User: The target is a putative NADPH-quinone reductase (Modulator of drug activity B) from Bacillota.

Target sequence: MKTIVYNHPWNGSYNHAILTKVVETFKERNQKYQIIDLYQDEFDPTYHASELKLYSRGKYENKLVGKYQSMLNSSNELIFIFPVWWYNVPAILKGFLDKVLLKDFAYIENKNGTMKGLLTNIQSVKVITTGQAPKWYIQFLAGNGIKKTFIKSTLKAVGMKNIQWIHCGYVSLAKNENRVKFLYSLPSKL

Starting minibinder: GLHLEDMTPEFKAGAKATLRRALRMAKAHPDDPDADDYIADIRGLIAATDNDDVATVGMFMNAIHQ

Predicted structure:
Amino acid sequence: MKTIVYNHPWNGSYNHAILTKVVETFKERNQKYQIIDLYQDEFDPTYHASELKLYSRGKYENKLVGKYQSMLNSSNELIFIFPVWWYNVPAILKGFLDKVLLKDFAYIENKNGTMKGLLTNIQSVKVITTGQAPKWYIQFLAGNGIKKTFIKSTLKAVGMKNIQWIHCGYVSLAKNENRVKFLYSLPSKL
Amino acid sequence: GLHLEDMTPEFKAGAKATLRRALRMAKAHPDDPDADDYIADIRGLIAATDNDDVATVGMFMNAIHQ
């Protein structure tokens, strides 16, 4: 099962055009997919005190957390689609990481205090991002937060494998031709 | 926005120093499948700075000021 984690509140956005192109590609290839649409689900990214009391035990009270964990457990591939805001993931995606990737689901602590990732069923990850800044600026001049924290320290740390970052820079500032070219380049990278 | 009078020798020297650092980093990762695209984009911006191409440099400055 392929699972798309989609992170944009507006259906007229270029992120939605990317979602549409990814879904078209999967349909044309007869590939099964499902969608986690965090904004459509009105997912609350904020920890409340009652939820935080459960955190150290890997427990939760929000039914969406259980739904998302079940969808991740059935997945062999993830596709993240989000805008880069302030050179990082959007708040709602950060909340998904904070609340869903819990102890005894996404990782365990070994007796020696080291961490072992559990989500080894996820054998391929595509991280599709948009932003005004080009990818090389994010990587070399702006702290590389997508690759270093989101991909390496989070996704890879919980056991996900074969992670590819695909970025559309200059998203509003380039000509429409460039946005169209990026969309048509996606099938070969999926 | 960026205007022609903003393209002072001091501005251009600082912009090029930053772009040349990024260029060295892109060249240091030849295994990155995007490396040739990075190098081309960065070289284009250095040339735009040298040529007082306010539109190109201005677009880039807007892109990084999120």

Reply: All structures and binding effects described here come from computation, not measurement.

User: The first variant makes the binder mutations D34E, I42W and A63Q. Asp34 forms a salt bridge with target Lys135, and Ile42 rests on target Trp136. Ala63 touches the target's Gln132 and Tyr170 and shares a backbone hydrogen bond with its Ala133. What happens?

Reply: It ranks far worse than the starting design, which remains the template for further mutations. No reliable pose emerges. Tryptophan and glutamine may crowd snug sites, but the effects cannot be separated.

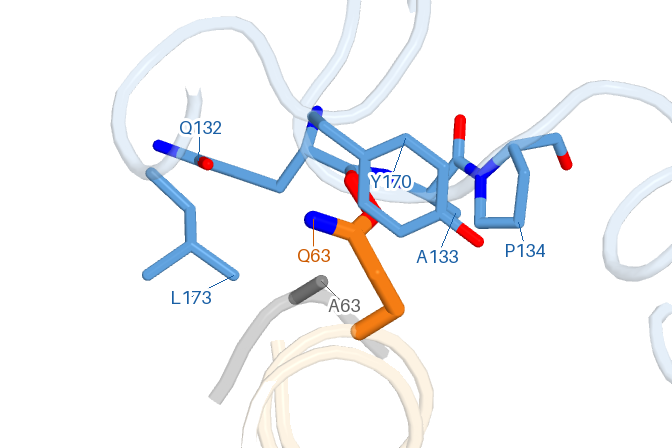
A63Q near target Gln132, Ala133 and Tyr170, with the old side chain gray, the new one orange and target residues blue. Each close-up shows one of several predicted models, with close polar atoms joined by dashes; some don't hold up in repeat predictions, and the text doesn't count them.

User: What about A22V, L45Y and F60Y? All three original residues touch target Trp136. Ala22 also meets target Leu141, and Phe60 meets target Pro134, Tyr137 and Tyr170.

Reply: Predicted binding is weaker, and the binder's placement is uncertain. Each mutation adds bulk around target Trp136, where there may be little room to spare.

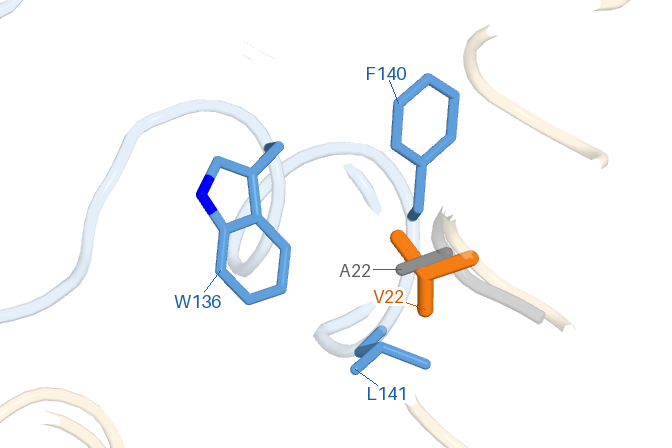
A22V beside target Trp136, Phe140 and Leu141.

User: Next come D34Q and Y38N. Asp34 pairs with target Lys135, while Tyr38 lies against the target's Lys135, Trp136 and Phe140 and hydrogen-bonds to its Gln139.

Reply: This variant ranks far better and becomes the template. Gln34 hydrogen-bonds to target Lys135 and the backbone of target His167, touching both and target Ile166. Asn38 contacts only target Trp136. Elsewhere, binder His29 gains contact with target Phe140, binder Asp32 forms a salt bridge with target Lys135, and binder Asp41 settles against target Tyr170, although binder Ala22 loses target Leu141.

The longer, neutral glutamine plausibly suits the target strand's backbone, and removing the tyrosine ring may let the binder's loop approach. Neither mutation can take the credit alone.

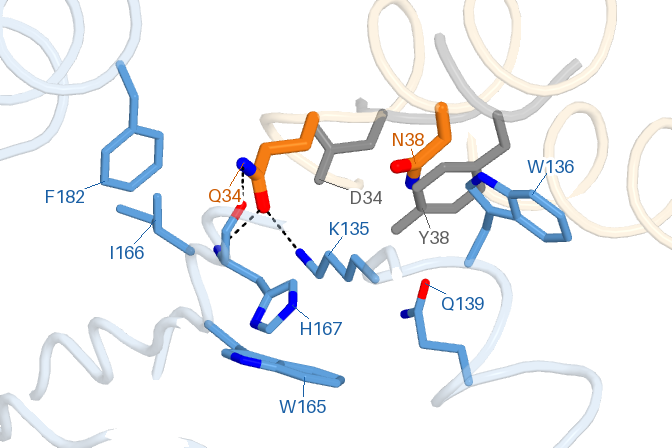
D34Q and Y38N with target Lys135, Trp136, Ile166 and His167.

User: On that template, how do Q34D and M59F fare? Gln34 reaches target Lys135, Ile166 and His167, and Met59 in the third helix lies on target Tyr170 and Leu173.

Reply: The pair is far inferior by the score. Asp34 regains its salt bridge but leaves the strand, and binder His29 loses target Phe140. Phe59 keeps methionine's partners and adds target Ala174, so the lost loop contacts seem the likelier cause.

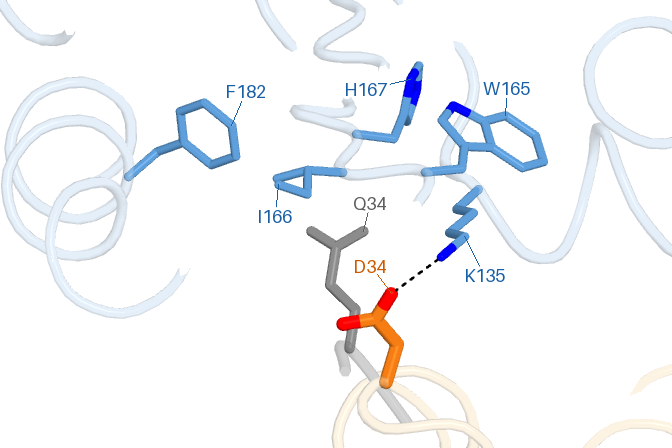
Q34D near target Lys135, Ile166 and His167.

User: Suppose Q34D, at that same strand contact, comes with D41E. Asp41 in the second helix hydrogen-bonds to target Trp136 and Tyr170.

Reply: Predicted binding is much weaker. Glu41 preserves those hydrogen bonds, but Asp34 holds only target Lys135. The binder's Leu19, His29 and Asp32 lose target Trp136, Phe140 and Lys135 respectively, while its Ala22 recovers target Leu141. A salt bridge from position 34 appears to be a poor substitute for the strand contacts.

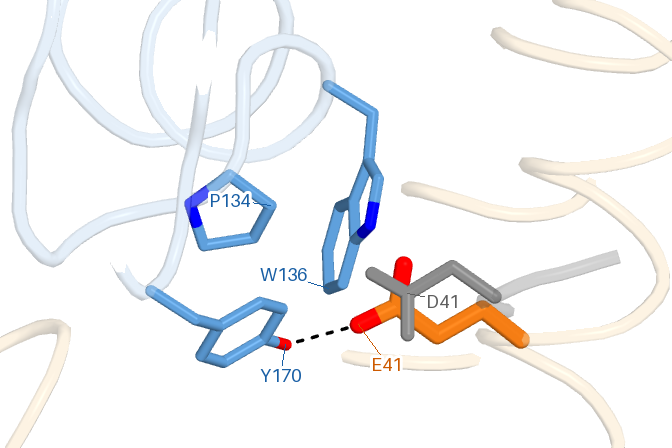
D41E beside target Pro134, Trp136 and Tyr170.

User: And L19I with M59W? Leu19 in the first helix touches target Trp136, and Met59 covers target Tyr170 and Leu173.

Reply: That ranks worse. Trp59 adds target Ala174 and a hydrogen bond to the backbone of target Leu173. However, Ile19 makes no lasting contact, and binder Ala63 loses target Gln132. Isoleucine branches closer to the backbone than leucine, which may keep it from the target's ring.

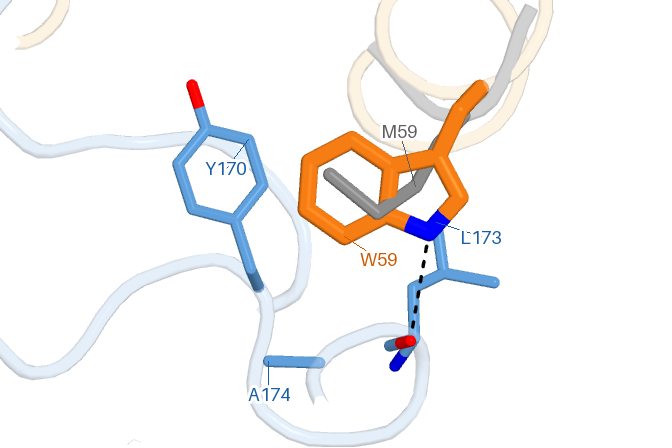
M59W with target Tyr170, Leu173 and Ala174.

User: L19A, A22L and L45K each replace a residue touching target Trp136. What is predicted?

Reply: Far weaker binding is predicted, with no dependable pose. Shrinking one side chain, enlarging another and charging a third probably spoils the hydrophobic pocket around that tryptophan.

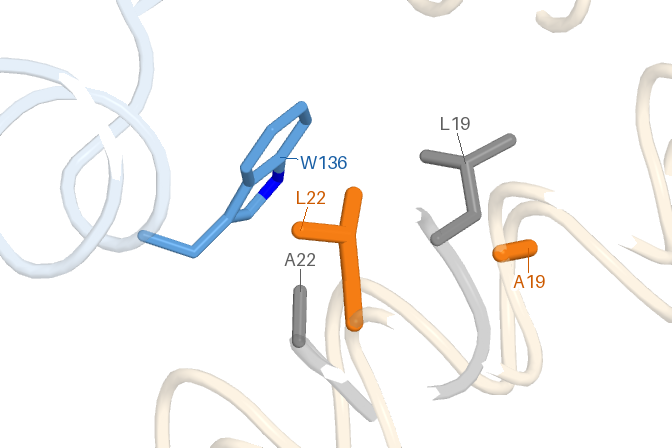
A22L and L19A around target Trp136.

User: How about N38S and F60I? Asn38 touches target Trp136, and Phe60 sits among target Pro134, Trp136, Tyr137 and Tyr170.

Reply: The variant ranks about the same, so the template stays. Ser38 still touches target Trp136, consistent with a small polar residue sufficing there. Ile60 retains only target Tyr170, and binder Ala63 loses its backbone hydrogen bond to target Ala133. The contacts do not explain why these losses cost so little.

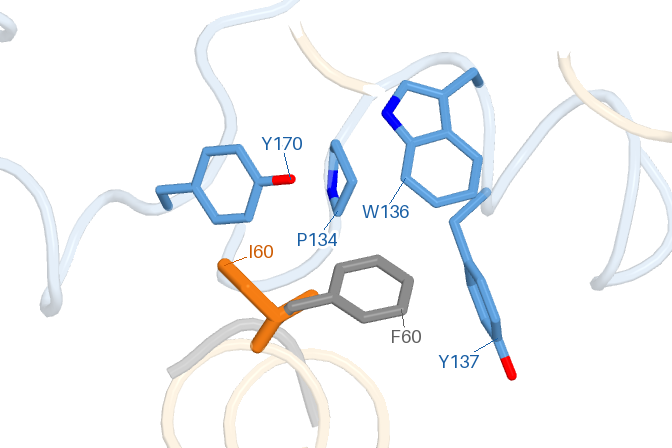
F60I among target Pro134, Trp136, Tyr137 and Tyr170.

User: Consider H29V, D41V and F60W. His29 leans on target Phe140, while Asp41 and Phe60 both engage target Trp136 and Tyr170.

Reply: By the score, this is far inferior, and the binder cannot be placed with confidence. Valine's side chain cannot make Asp41's hydrogen bonds, and tryptophan may overfill Phe60's site, though either explanation is an inference.

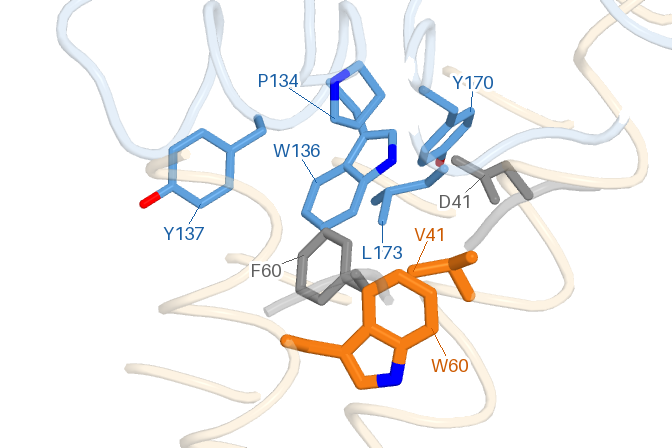
F60W and D41V near target Trp136, Tyr137 and Tyr170.

User: What do R21N, L45F and Q66E do? Arg21 grazes target Leu141, Leu45 rests on target Trp136, and Gln66 just brushes target Gln132.

Reply: Together they rank worse. Asn21 has no stable partner, Glu66 hydrogen-bonds to target Gln132, and Phe45 reaches both target Trp136 and Tyr170. Binder Phe60 loses that tyrosine, so the new ring may simply displace an existing contact.

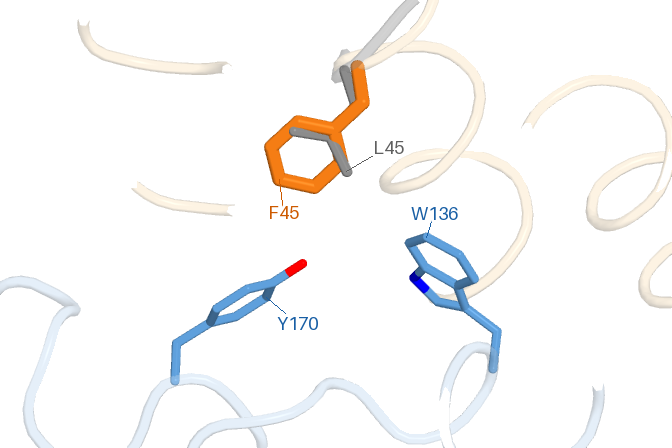
L45F beside target Trp136 and Tyr170.

User: Another variant has L19T, D32I and A63Q. Leu19 contacts target Trp136, Asp32 pairs with target Lys135, and Ala63 sits against target Gln132 and Tyr170.

Reply: Its predicted binding is far weaker, and no trustworthy pose shows the new contacts. Ile32 cannot form a salt bridge, and Thr19 offers less hydrophobic surface. Both variants containing A63Q fare badly, which suggests, without isolating it, that position 63 has little room.

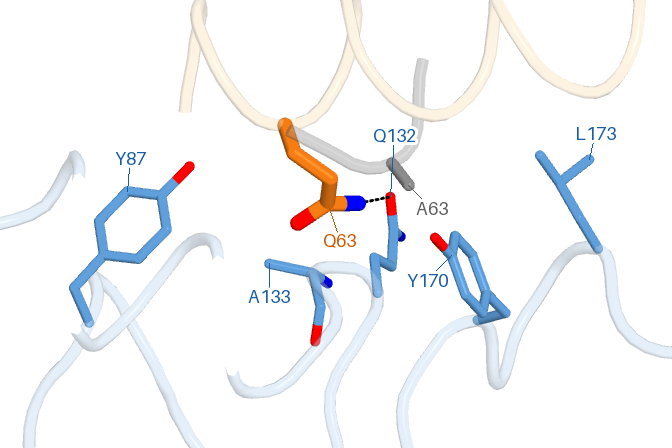
A63Q with target Tyr87, Gln132, Ala133 and Tyr170.

User: What about G1Q, P33E and D36E? Gly1 and Asp36 have no persistent target contact, and Pro33 in the loop only skims target Trp165.

Reply: This variant is superior by the score and becomes the template. Glu33 forms a salt bridge with target Lys135, lies against target Gln164 and Trp165, and hydrogen-bonds to the latter's backbone. Gln1 and Glu36 make no steady contact. Glu33 plausibly extends the loop's hold on the strand, although its effect is not tested alone.

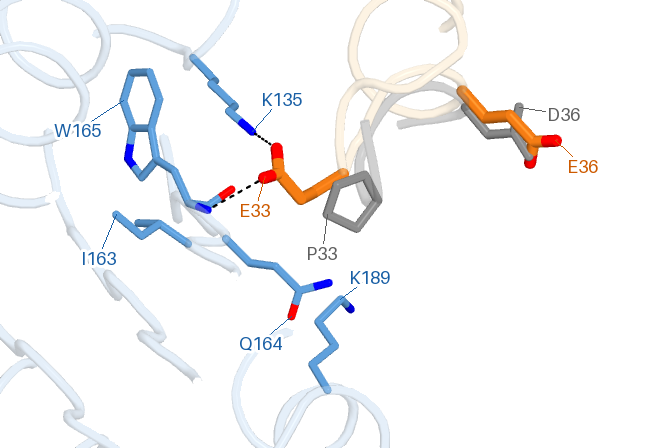
P33E and D36E with target Lys135, Gln164, Trp165 and Lys189.

User: From there, what follows from D41Q and H65A? Asp41 hydrogen-bonds to target Trp136 and Tyr170, while His65 has no regular partner on the target.

Reply: Predicted binding is essentially unchanged, and the template is kept. Gln41 bonds to target Trp136 but not Tyr170, and Ala65 stays unengaged. Binder Phe60 also loses target Tyr170, while binder Asn38 gains a hydrogen bond to target Gln139, which may compensate.

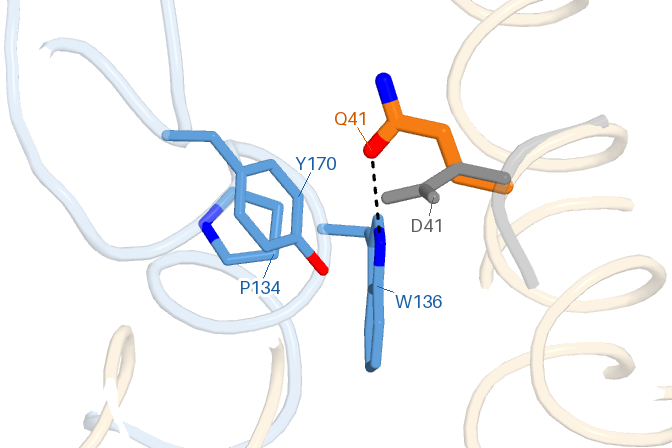
D41Q near target Pro134, Trp136 and Tyr170.

User: How does Q34D do with I64V? Gln34 holds target Lys135, Ile166 and His167. Ile64 touches target Tyr137, and its backbone hydrogen-bonds to target Tyr87.

Reply: It ranks far worse. Val64 keeps isoleucine's contacts, but Asp34 reaches only target Lys135. Binder Glu33 loses its salt bridge and its hydrogen bond to the strand, and binder His29 leaves target Phe140. Despite some added packing from the helices, the loop seems unsettled, perhaps because aspartate is shorter and adds charge beside two acidic neighbors.

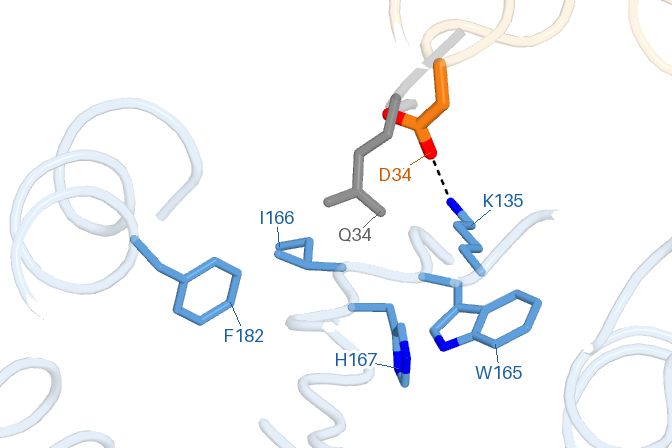
Q34D beside target Lys135, Trp165, Ile166 and His167.

User: And N38W with M59I? Asn38 meets target Trp136, and Met59 spans target Tyr170 and Leu173.

Reply: The result is far inferior by the score. Trp38 touches target Lys135, Trp136 and Phe140, as the original tyrosine does, and Ile59 keeps only target Leu173. Binder Asp32 loses a hydrogen bond to target Gln139, and binder Glu33 loses its salt bridge and its contact with target Gln164. A large ring at 38 may obstruct the loop, though M59I could contribute.

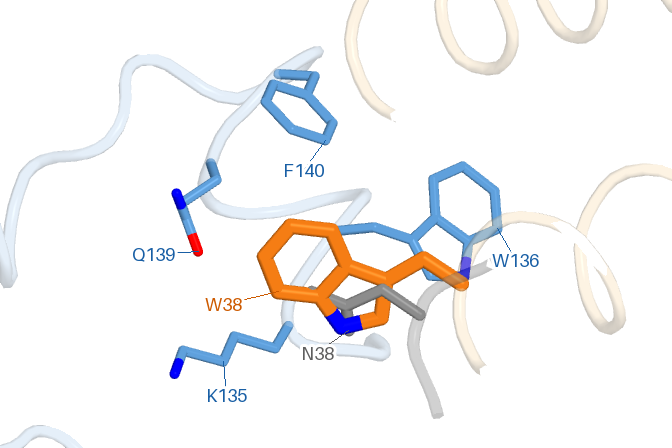
N38W among target Lys135, Trp136, Gln139 and Phe140.

User: What happens with A15L, Q34D and N38Q? Ala15 makes no steady contact, Gln34 links target Lys135 with the strand, and Asn38 touches target Trp136.

Reply: Predicted binding is much weaker. Leu15 finds no partner, while Gln38 adds hydrogen bonds to target Gln139 and the backbone of target Trp136. Asp34 pairs with target Lys135 but leaves the strand. Binder Glu33 loses that lysine and target Trp165, though it gains a hydrogen bond to target Gln164. Every Q34D variant ranks far worse whatever accompanies it, which points to glutamine mattering here.

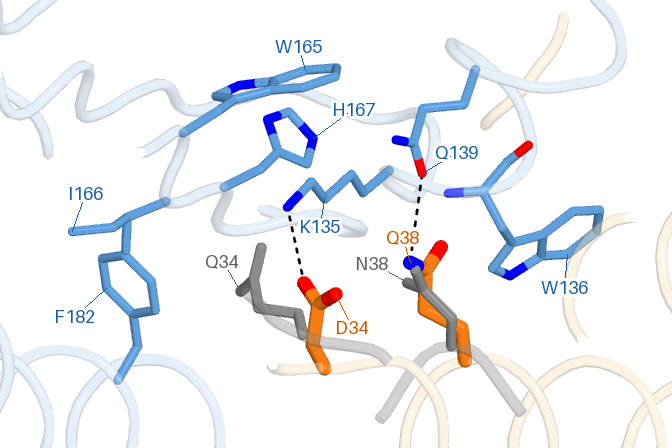
Q34D and N38Q with target Lys135, Trp136, Gln139 and His167.

User: Which design is best overall, and what does this target want?

Reply: The best carries G1Q, P33E, D34Q, D36E and Y38N. It ranks far better than the start and has a confidently predicted interface.

Final sequence: QLHLEDMTPEFKAGAKATLRRALRMAKAHPDDEQAEDNIADIRGLIAATDNDDVATVGMFMNAIHQ

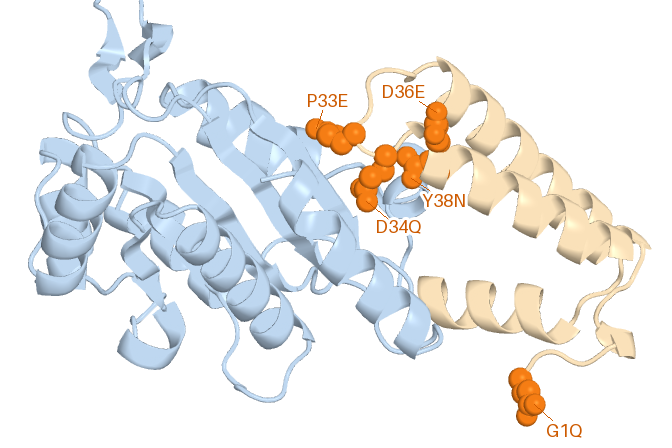
The whole final complex, with the target pale blue, the binder pale orange and side chains that differ from the start as orange spheres.

The predictions favor a close hydrophobic fit around target Trp136, supplied by binder Leu19, Ala22, Ile42, Leu45 and Phe60, although a variant with Ile60 holds level. Binder position 41 appears to need a hydrogen-bonding partner for that tryptophan, such as aspartate or glutamine. Binder Met59 and the small Ala63 cover target Tyr170, while binder Met25 and His29 cover target Phe140.

The gains center on the binder's loop. The favored arrangement has acidic Asp32 and Glu33 pairing with target Lys135, Glu33 and neutral Gln34 bonding to the target's backbone at Trp165 and His167, and a small polar residue nearby at 38, asparagine or serine.

The predictions argue against aspartate at binder position 34, large rings at 38, and extra bulk at 22, 42, 45, 59 or 63, though all of this rests on combined mutations. Added contacts often fail to improve the ranking when existing ones are lost.